User: The target is an RNA-binding S4 domain-containing protein from the Bacteroidota/Chlorobiota group, and the binder is a nanobody. Each chain is numbered sequentially from its first residue.
Target sequence: MRIDKFVWAVRLYKTRSIGAEAVKTGQVLLNDSPVKAAQTVKPGDVLKIKRNPIWRTYKIKELLKNRVGAKLVDQYIEDCTAPEELEKLEMMKLMPGYDREKGAGRPTKKERRDLDGWDTW
Starting nanobody: QVQLQESGGGLVQAGGSLRLSCAASAAGLTFHQMGWYRQAPGKERAAAAAARNDGEVNAADSVKGRFTISRDNAKNTVYLQMNSLKPEDTAVYYCAAIDLENLNGIYWGQGTQVTVSS

Structure prediction before any mutation:
Amino acid sequence: MRIDKFVWAVRLYKTRSIGAEAVKTGQVLLNDSPVKAAQTVKPGDVLKIKRNPIWRTYKIKELLKNRVGAKLVDQYIEDCTAPEELEKLEMMKLMPGYDREKGAGRPTKKERRDLDGWDTW
Amino acid sequence: QVQLQESGGGLVQAGGSLRLSCAASAAGLTFHQMGWYRQAPGKERAAAAAARNDGEVNAADSVKGRFTISRDNAKNTVYLQMNSLKPEDTAVYYCAAIDLENLNGIYWGQGTQVTVSS
């Protein structure tokens, strides 16, 4: 399955074109390396998604055919974002301008959202 | 290679003051933010104060008005003036430096103990 389709299908990006642009501009890493949009992913691969000012980390559990509803996303990816990234986000939130920049693109996710830095569409 | 050196911790009576300092040794790096976290016994480490490289500063609500952070960009050094200390402020205080451009990394000091006796 193409990485640009996958990141859209699991709701990490709102549209396929937004996901494809994120891949093209280095906002998506596959196993810590930059990737091309046509590159394929498999179960066990690790994605890093740029969510300024942090990187969020997801392990691919299963491939899928099409975009899924938000409640089903956890069947396909597991959030493995390092606690250190979340601590960084906490300190960044002390600065008044940060919340305005971050909040515009936030996708829905589970308990990792305690720090209000989690974005999923 | 980034190393952070903390100093200024210790034992103080409630109502007292301490000043922490932290110098970062980093060839050619400019950190977006430097600041202080603290970890009280049995609790998670939490952000206490931050200083951005443009001079803007802030502190967590729990210490606002009592703790003042300042930063010297030329020395890659950050300071925390802690006034009106309470026993609840007893914690290990960690300096941190945040680099948003390279791996979005955070670098930690080894921590300095602050103990506020009643």
């Amino acid at each position: 399955m193409r990485i640009d389709k996958f990141v859209w299908a699991v709701r990490l990006y709102k549209t396929r074109s937004i996901g494809a642009e994120a891949v093209k501009t280095g906002q998506v890493l596959l196993n810590d390396s930059p990737v091309k949009a046509a590159q394929t992913v498999k179960p066990g691969d690790v994605l890093k998604i740029k969510r300024n000012p942090i990187w969020r980390t997801y392990k691919i559990k299963e491939l899928l055919k099409n975009r899924v509803g938000a409640k089903l996303v956890d069947q396909y990816i597991e959030d493995c974002t390092a606690p250190e990234e979340l601590e960084k986000l906490e300190m960044m939130k002390l600065m008044p301008g940060y919340d305005r920049e971050k909040g515009a693109g936030r996708p829905t996710k589970k308990e990792r959202r305690d720090l209000d830095g989690w974005d999923t569409w | 290679q980034v190393q952070l050196q903390e100093s200024g911790g210790g034992l103080v009576q409630a109502g007292g003051s301490l000043r922490l300092s932290c110098a970062a040794s980093a060839a050619g790096l400019t950190f977006h933010q430097m600041g202080w976290y603290r970890q009280a016994p049995g609790k998670e480490r939490a952000a206490a104060a931050a200083a951005r490289n443009d001079g803007e500063v802030n502190a967590a609500d729990s210490v606002k008005g009592r703790f003042t952070i300042s930063r010297d960009n030329a020395k890659n050094t950050v300071y925390l003036q802690m006034n009106s200390l309470k026993p609840e402020d007893t914690a290990v205080y960690y300096c941190a430096a945040i680099d948003l451009e390279n791996l979005n990394g955070i670098y930690w000091g080894q921590g300095t103990q602050v103990t506020v006796s009643s």
Every structure here is a computed model, and whether a replacement helps, hurts or changes nothing is likewise a computed judgment, not a measurement. In CDR3, what does N104F do?

Advisor: The predicted effect is neutral, so the starting design remains the running best. N104 begins with a hydrogen bond from its backbone to the target's K88. F104 keeps that bond, and its ring also lies against K50, N52, P53 and W55 of the target. The added contact brings no predicted gain, and the contacts alone don't say why.

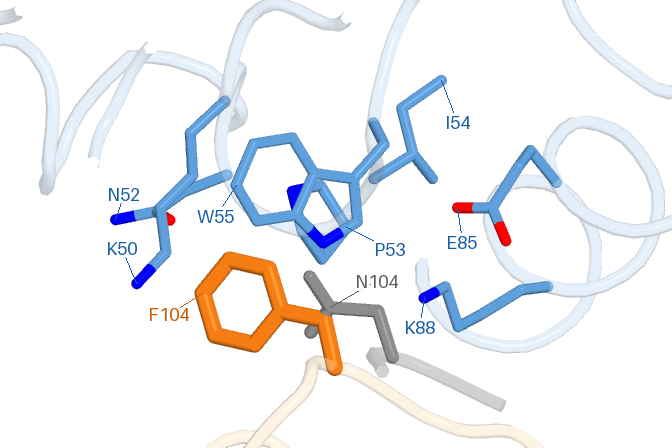
N104F in close-up, with the old side chain in gray, the new one in orange and target residues including K50, N52, P53, W55 and K88 in blue. Here and below, any dashes link polar atoms that lie close in one sampled model; only those that persist from model to model count as bonds in the text.

User: Next, a pair: A51W in CDR2 together with I106Y in CDR3. How does that variant fare?

Advisor: It is a far poorer predicted binder than the running best, which stays unchanged. In the running best, A51 only grazes the target's M95, while I106 rests against K88. With both replacements in place, the model finds no dependable position for the nanobody on the target. Tryptophan is much larger than alanine, so crowding at 51 may be part of the problem, but the pair can't show which replacement does the harm.

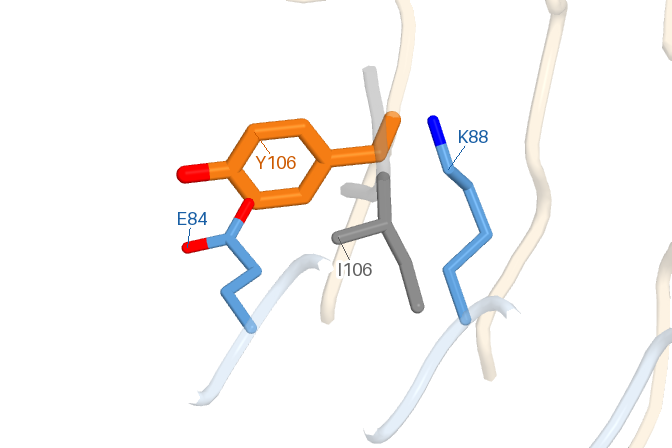
I106Y, with the variant laid onto the earlier design's pose and target residues E84 and K88 shown.

User: What about E56M, in CDR2?

Advisor: Predicted binding is essentially unchanged, and the running best stays where it is. E56 lies against the target's M95, and so does M56. Methionine removes a negative charge and offers an oily side chain to an oily neighbor, yet the modelled contact is much the same before and after. That likeness probably explains the flat result.

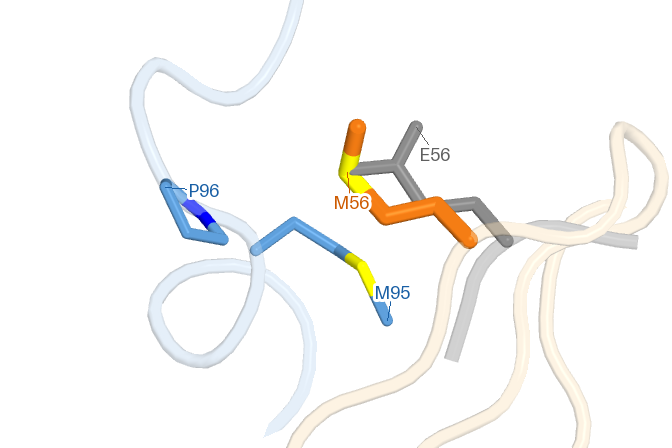
E56M beside target residues M95 and P96.

User: Back to 104, with a polar side chain this time: N104Q?

Advisor: This one also comes out level with the running best, so nothing is carried forward. The backbone hydrogen bond from N104 to K88 is gone in the new model, and Q104 has only a slight brush with the target's E85. Losing that bond without a predicted penalty suggests that it contributes little by itself in this design.

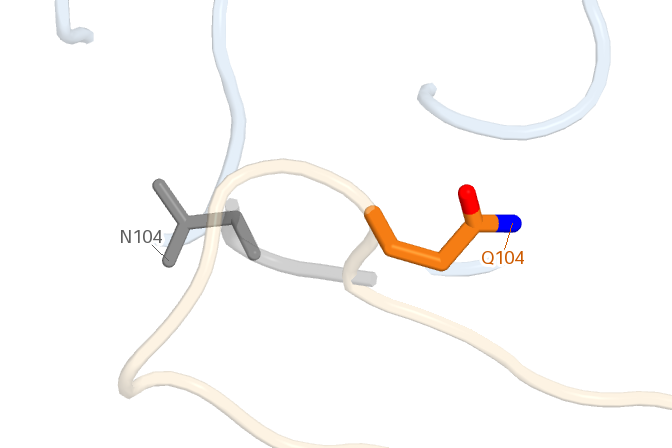
N104Q, with the old binder laid onto the new pose and no target residue close enough to be drawn.

User: And N58H, in CDR2?

Advisor: Predicted binding is weaker, and the running best is kept. The side chain of N58 makes a hydrogen bond to the backbone of the target's L94. With H58, the modelled complex loses its well-defined arrangement, so there are no new contacts worth reading. Histidine is also polar, but its ring is bulkier than asparagine's side chain and may not fit the same place.

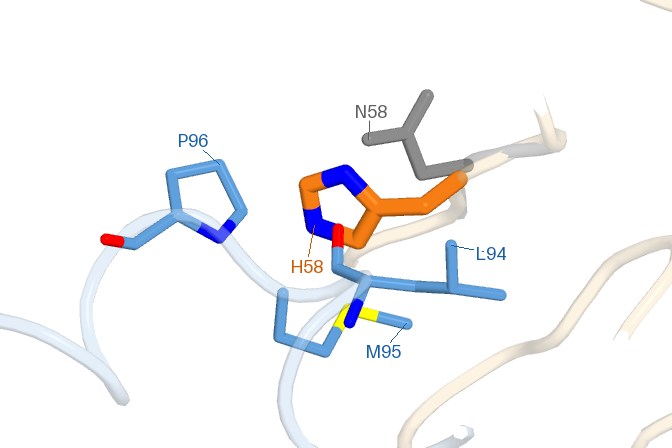
N58H, with the variant laid onto the earlier design's pose near target residues L94, M95 and P96.

User: Try two together: H32M in CDR1 and I106K in CDR3.

Advisor: The predicted effect is strongly negative, and neither replacement is retained. H32 sits against M92 of the target and I106 against K88. Once both are changed, no trustworthy docked position emerges. A lysine at 106 would bring a positive charge close to the positively charged K88, a plausible source of trouble. Still, H32M changes at the same time, so the blame can't be assigned.

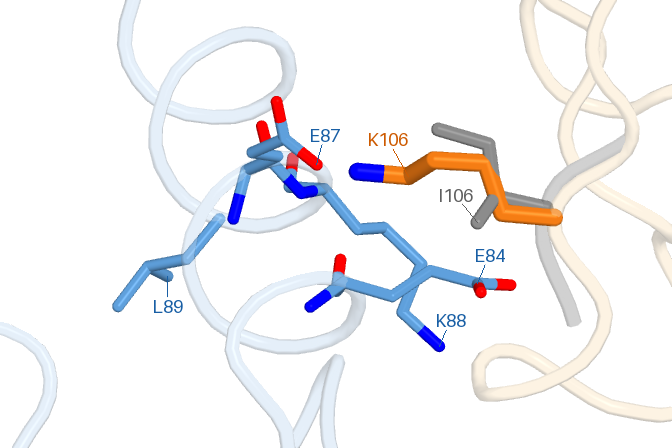
I106K, with the variant laid onto the earlier design's pose and target residues E84, E87, K88 and L89 shown.

User: Another pair: R52I in CDR2 with L100G in CDR3?

Advisor: That is a much poorer predicted binder, and the running best stands. R52 lies along the target's M95, while L100 covers P53. The variant's placement on the target is too uncertain to compare contact by contact. Glycine has no side chain with which to cover P53, which may matter here, although the double change leaves the share of each replacement open.

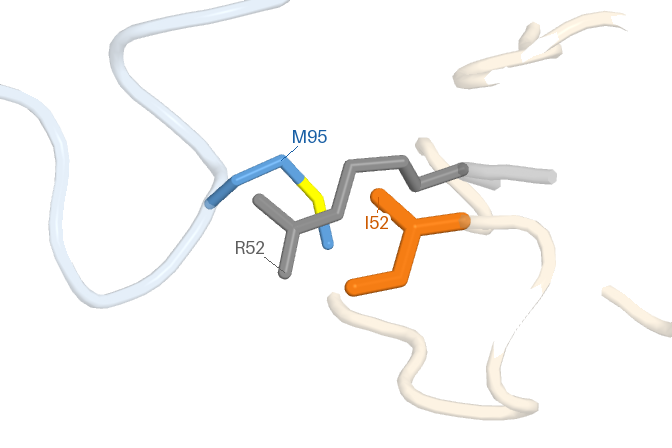
R52I in close-up with target residue M95.

User: Now a single replacement in CDR3, G105Y. Does it help?

Advisor: No, predicted binding is weaker, and G105 stays in the running best. This glycine makes only marginal contact with the target's K88. Putting tyrosine there leaves the model without a settled interface. Because glycine is the smallest residue and tyrosine one of the larger ones, a lack of room is a reasonable inference.

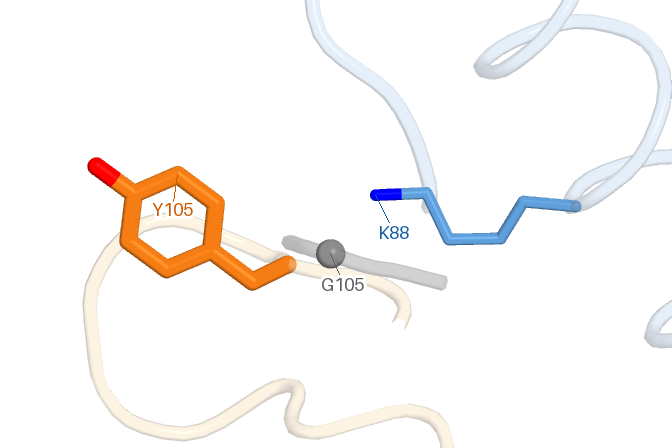
G105Y beside target residue K88.

User: How about A51P in CDR2 combined with I106V in CDR3?

Advisor: The variant falls far below the running best in the predictions, so both original residues remain. A51 has just a light touch on M95, and I106 lies on K88. The new model gives no reliable view of either position. Valine is close to isoleucine in character, whereas proline restricts the backbone, so A51P is the more suspect of the two. That remains a guess, since neither is tested alone here.

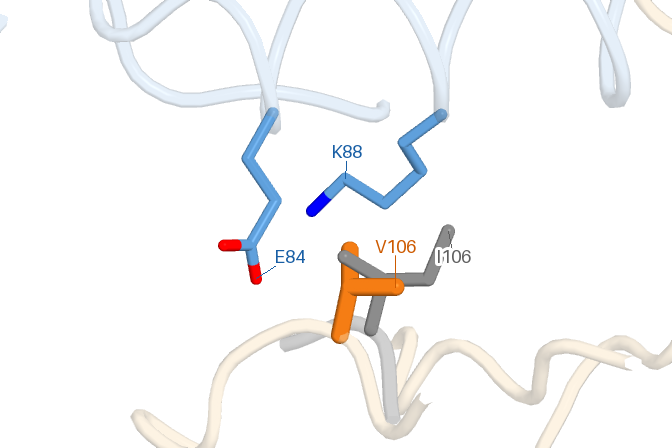
I106V, with the variant laid onto the earlier design's pose near target residues E84 and K88.

User: Position 58 again, now with N58D?

Advisor: It is a poorer predicted binder, and N58 is kept. The side-chain hydrogen bond from N58 to the backbone of L94 can no longer be counted on, because the variant lacks a consistent pose. Aspartate is nearly the same size as asparagine but carries a negative charge, so charge is a likelier reason than bulk in this case.

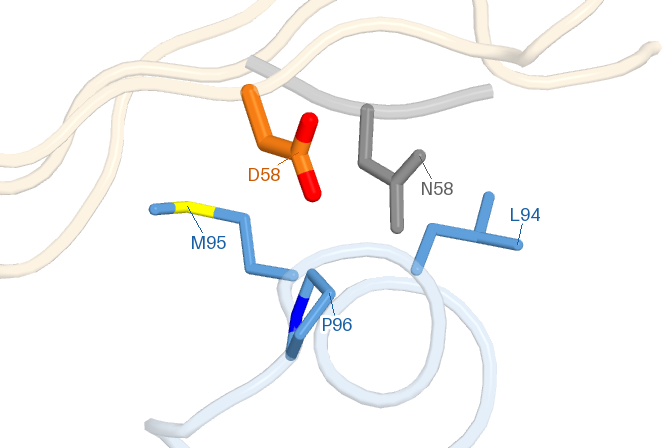
N58D in close-up with target residues L94, M95 and P96.

User: And E56L, in CDR2?

Advisor: The prediction shows no real difference, and the running best doesn't change. E56 contacts the target's M95, and L56 contacts both M95 and P96. As with E56M, an oily side chain is accommodated here without a predicted advantage. One extra neighbor is evidently not enough to shift the result.

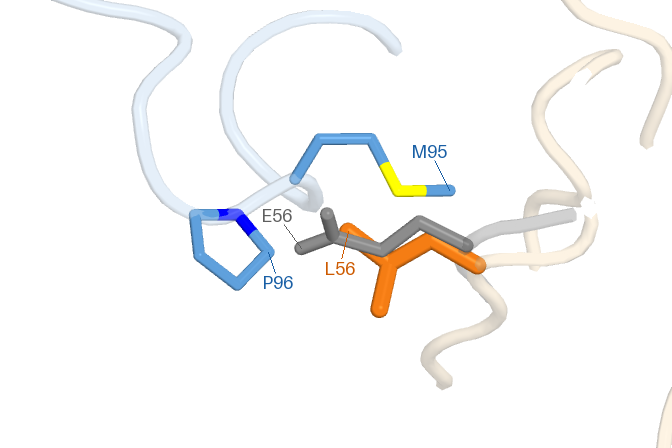
E56L beside target residues M95 and P96.

User: What if N58G in CDR2 is paired with N104F in CDR3?

Advisor: The pair is about as good a predicted binder as the running best, so it isn't carried forward. G58 gives up the side-chain hydrogen bond to L94 and just skims L94 and M95. F104 reaches K50, N52, P53, I54 and W55 while keeping its backbone bond to K88, and the binder's A47 gains contact with L94. Since N104F alone is also neutral, N58G seems to cost little here, perhaps because glycine adds neither bulk nor charge.

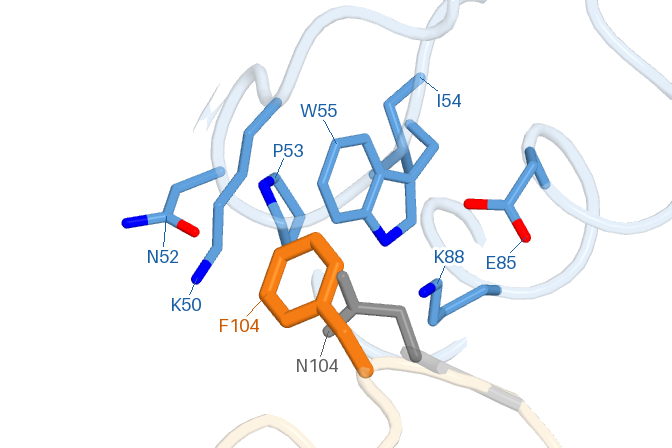
N104F as it appears in this pair, with target residues including K50, N52, P53, I54, W55 and K88.

User: Two in CDR3 now: D99E with I106F?

Advisor: This is a better predicted binder, by a clear margin, and both replacements enter the running best. I106 contacts only K88, whereas F106 spreads over E84, E87 and K88. Nearby, N102 gains a backbone hydrogen bond to K50, and L103 gains one to K88 as well as contact with P53. The binder's A47 loses its contact with M91. Residue 99 has no lasting target contact before or after, so the larger aromatic ring at 106 is the more visible change. Even so, the two replacements aren't tested apart.

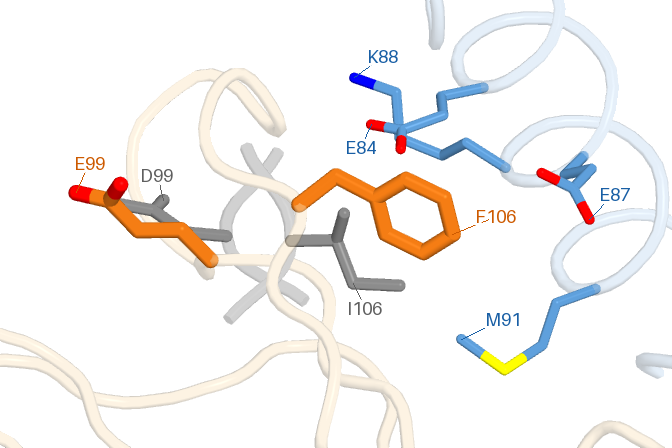
I106F and D99E in close-up, with target residues E84, E87, K88 and M91.

User: Starting from that new running best, what does A51F in CDR2 do?

Advisor: Predicted binding is far weaker, and the design with E99 and F106 stays in front. A51 merely brushes the target's M95, yet replacing it leaves no convincing placement for the nanobody. This time the change at 51 stands alone, so the predicted loss belongs to it. Phenylalanine's much greater size is the simplest explanation.

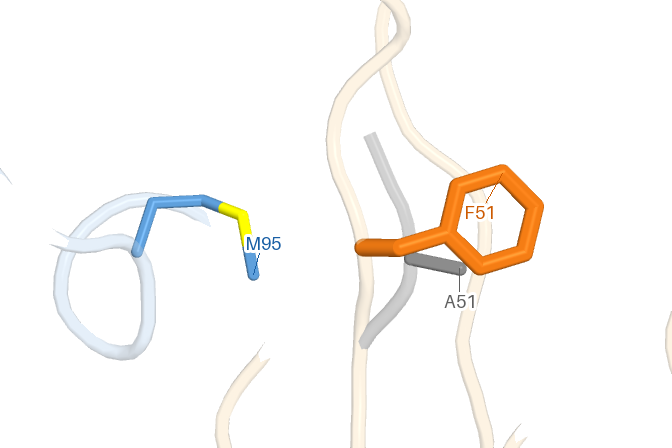
A51F, with the variant laid onto the earlier design's pose near target residue M95.

User: Consider G35T in CDR1 with A50I in CDR2.

Advisor: The predicted effect is severely negative, and neither is adopted. G35 has slight contact with the target's M91, and A50 fits against M91 and L94. The altered design has no clear docked arrangement. Both replacements enlarge small residues facing the same methionine, so crowding is plausible, but the result doesn't say whether one or both cause it.

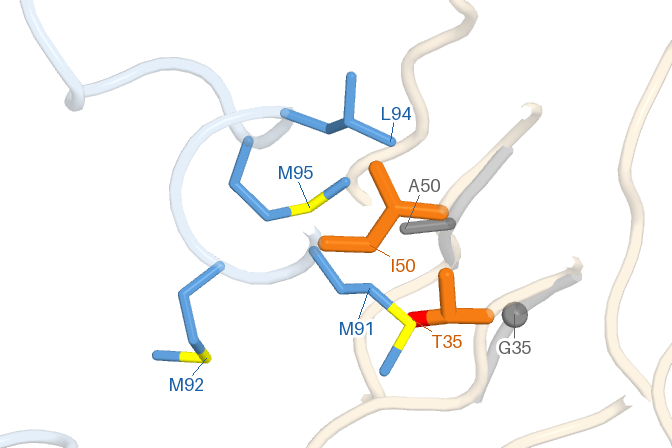
A50I and G35T, with the variant laid onto the earlier design's pose near target residues M91, M92, L94 and M95.

User: Now N104F once more, but on the running best that carries E99 and F106?

Advisor: Here it is a far better predicted binder, and F104 joins the running best. N104 hydrogen-bonds with K50 and W55 and has a backbone bond to K88. F104 instead has a backbone bond to K50 and lies against N52. Elsewhere, Y37 gains a side-chain hydrogen bond to the backbone of K88 and contact with E90. Q33 gains contact with M91 but loses a hydrogen bond to its backbone, H32 loses M92, and I98 loses K88. This mixed exchange doesn't explain so large a gain. Because the same replacement is neutral in the starting design, its value appears to depend on the residues around it.

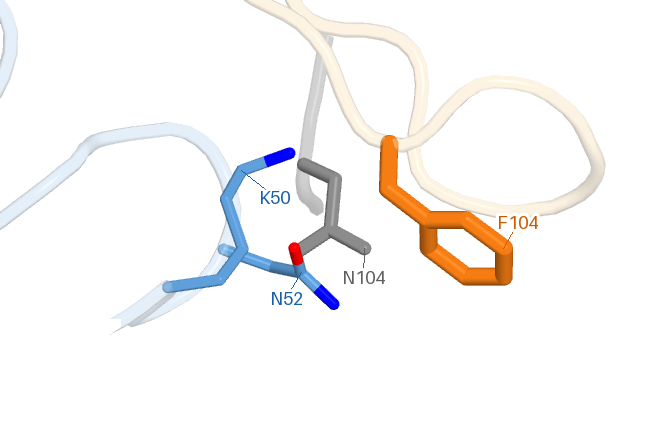
N104F, with the old binder laid onto the new pose and target residues K50 and N52 shown.

User: And on top of that, G35K in CDR1 with L100G in CDR3?

Advisor: It is a drastically poorer predicted binder, so G35 and L100 remain. G35 sits lightly by the target's M91, and L100 covers N52 and P53. After the double change, the model can't place the binder with any assurance. Glycine removes the whole side chain that covers N52 and P53, a likely loss, but G35K also puts a long, charged chain where there was none. Their effects can't be separated.

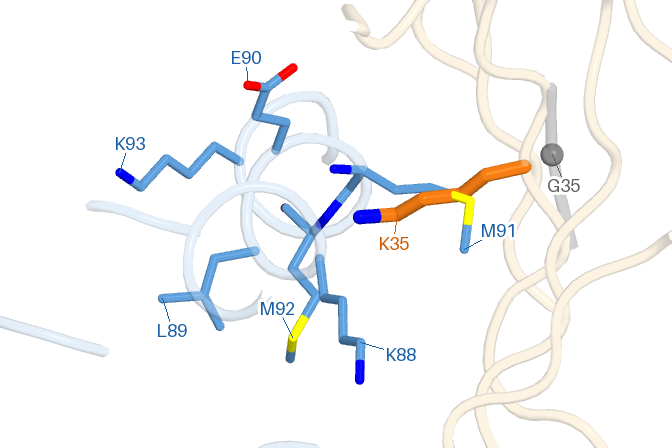
G35K, with the variant laid onto the earlier design's pose and target residues including M91, M92, E90 and K88 shown.

User: Which design leads once all of these are compared?

Advisor: The leader is the nanobody with D99E, I106F and N104F, a far better predicted binder than the starting design.
Final nanobody: QVQLQESGGGLVQAGGSLRLSCAASAAGLTFHQMGWYRQAPGKERAAAAAARNDGEVNAADSVKGRFTISRDNAKNTVYLQMNSLKPEDTAVYYCAAIELENLFGFYWGQGTQVTVSS

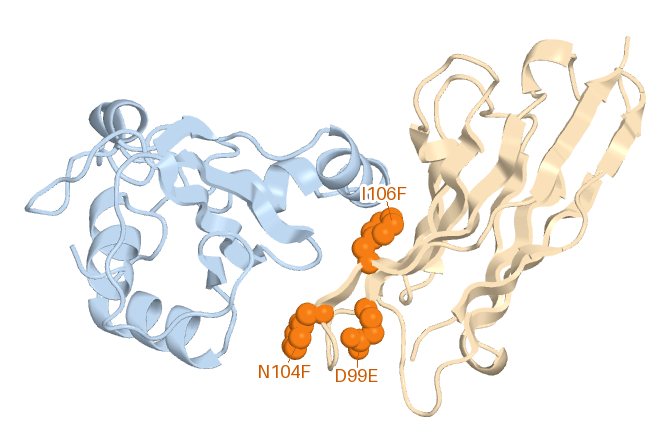
The whole final complex, with the target in pale blue, the binder in pale orange and the side chains that differ from the start as orange spheres.

User: So what does this target want from a binder?

Advisor: The predictions favor a binder that covers the oily stretch M91, M92, L94 and M95 while also meeting the charged residues beside it. In the final model, Q33, A50, A96 and I98 lie on that stretch, joined by R52 and E56 at M95. R45 pairs its positive charge with the negative E87, and Y37 adds side-chain hydrogen bonds to the target's backbone.

In CDR3, the predictions favor aromatic side chains at 106, near K88 and P53, and at 104, near N52. The support for F106 comes with D99E attached, and F104 helps only once those two are present. L100 covers N52 and P53, and both variants with glycine there do badly, though each carries a second change.

Small residues look important at 51 and 105: phenylalanine at 51 and tyrosine at 105 each lower predicted binding on their own. Keeping 35 and 50 small is also prudent, but less certain, because those changes are tested only in pairs. At 58, asparagine is the safe choice, histidine and aspartate are best avoided, and glycine is tolerated alongside F104. Position 56 is forgiving, with glutamate, methionine and leucine giving much the same prediction. Whether any of these designs truly binds remains unknown.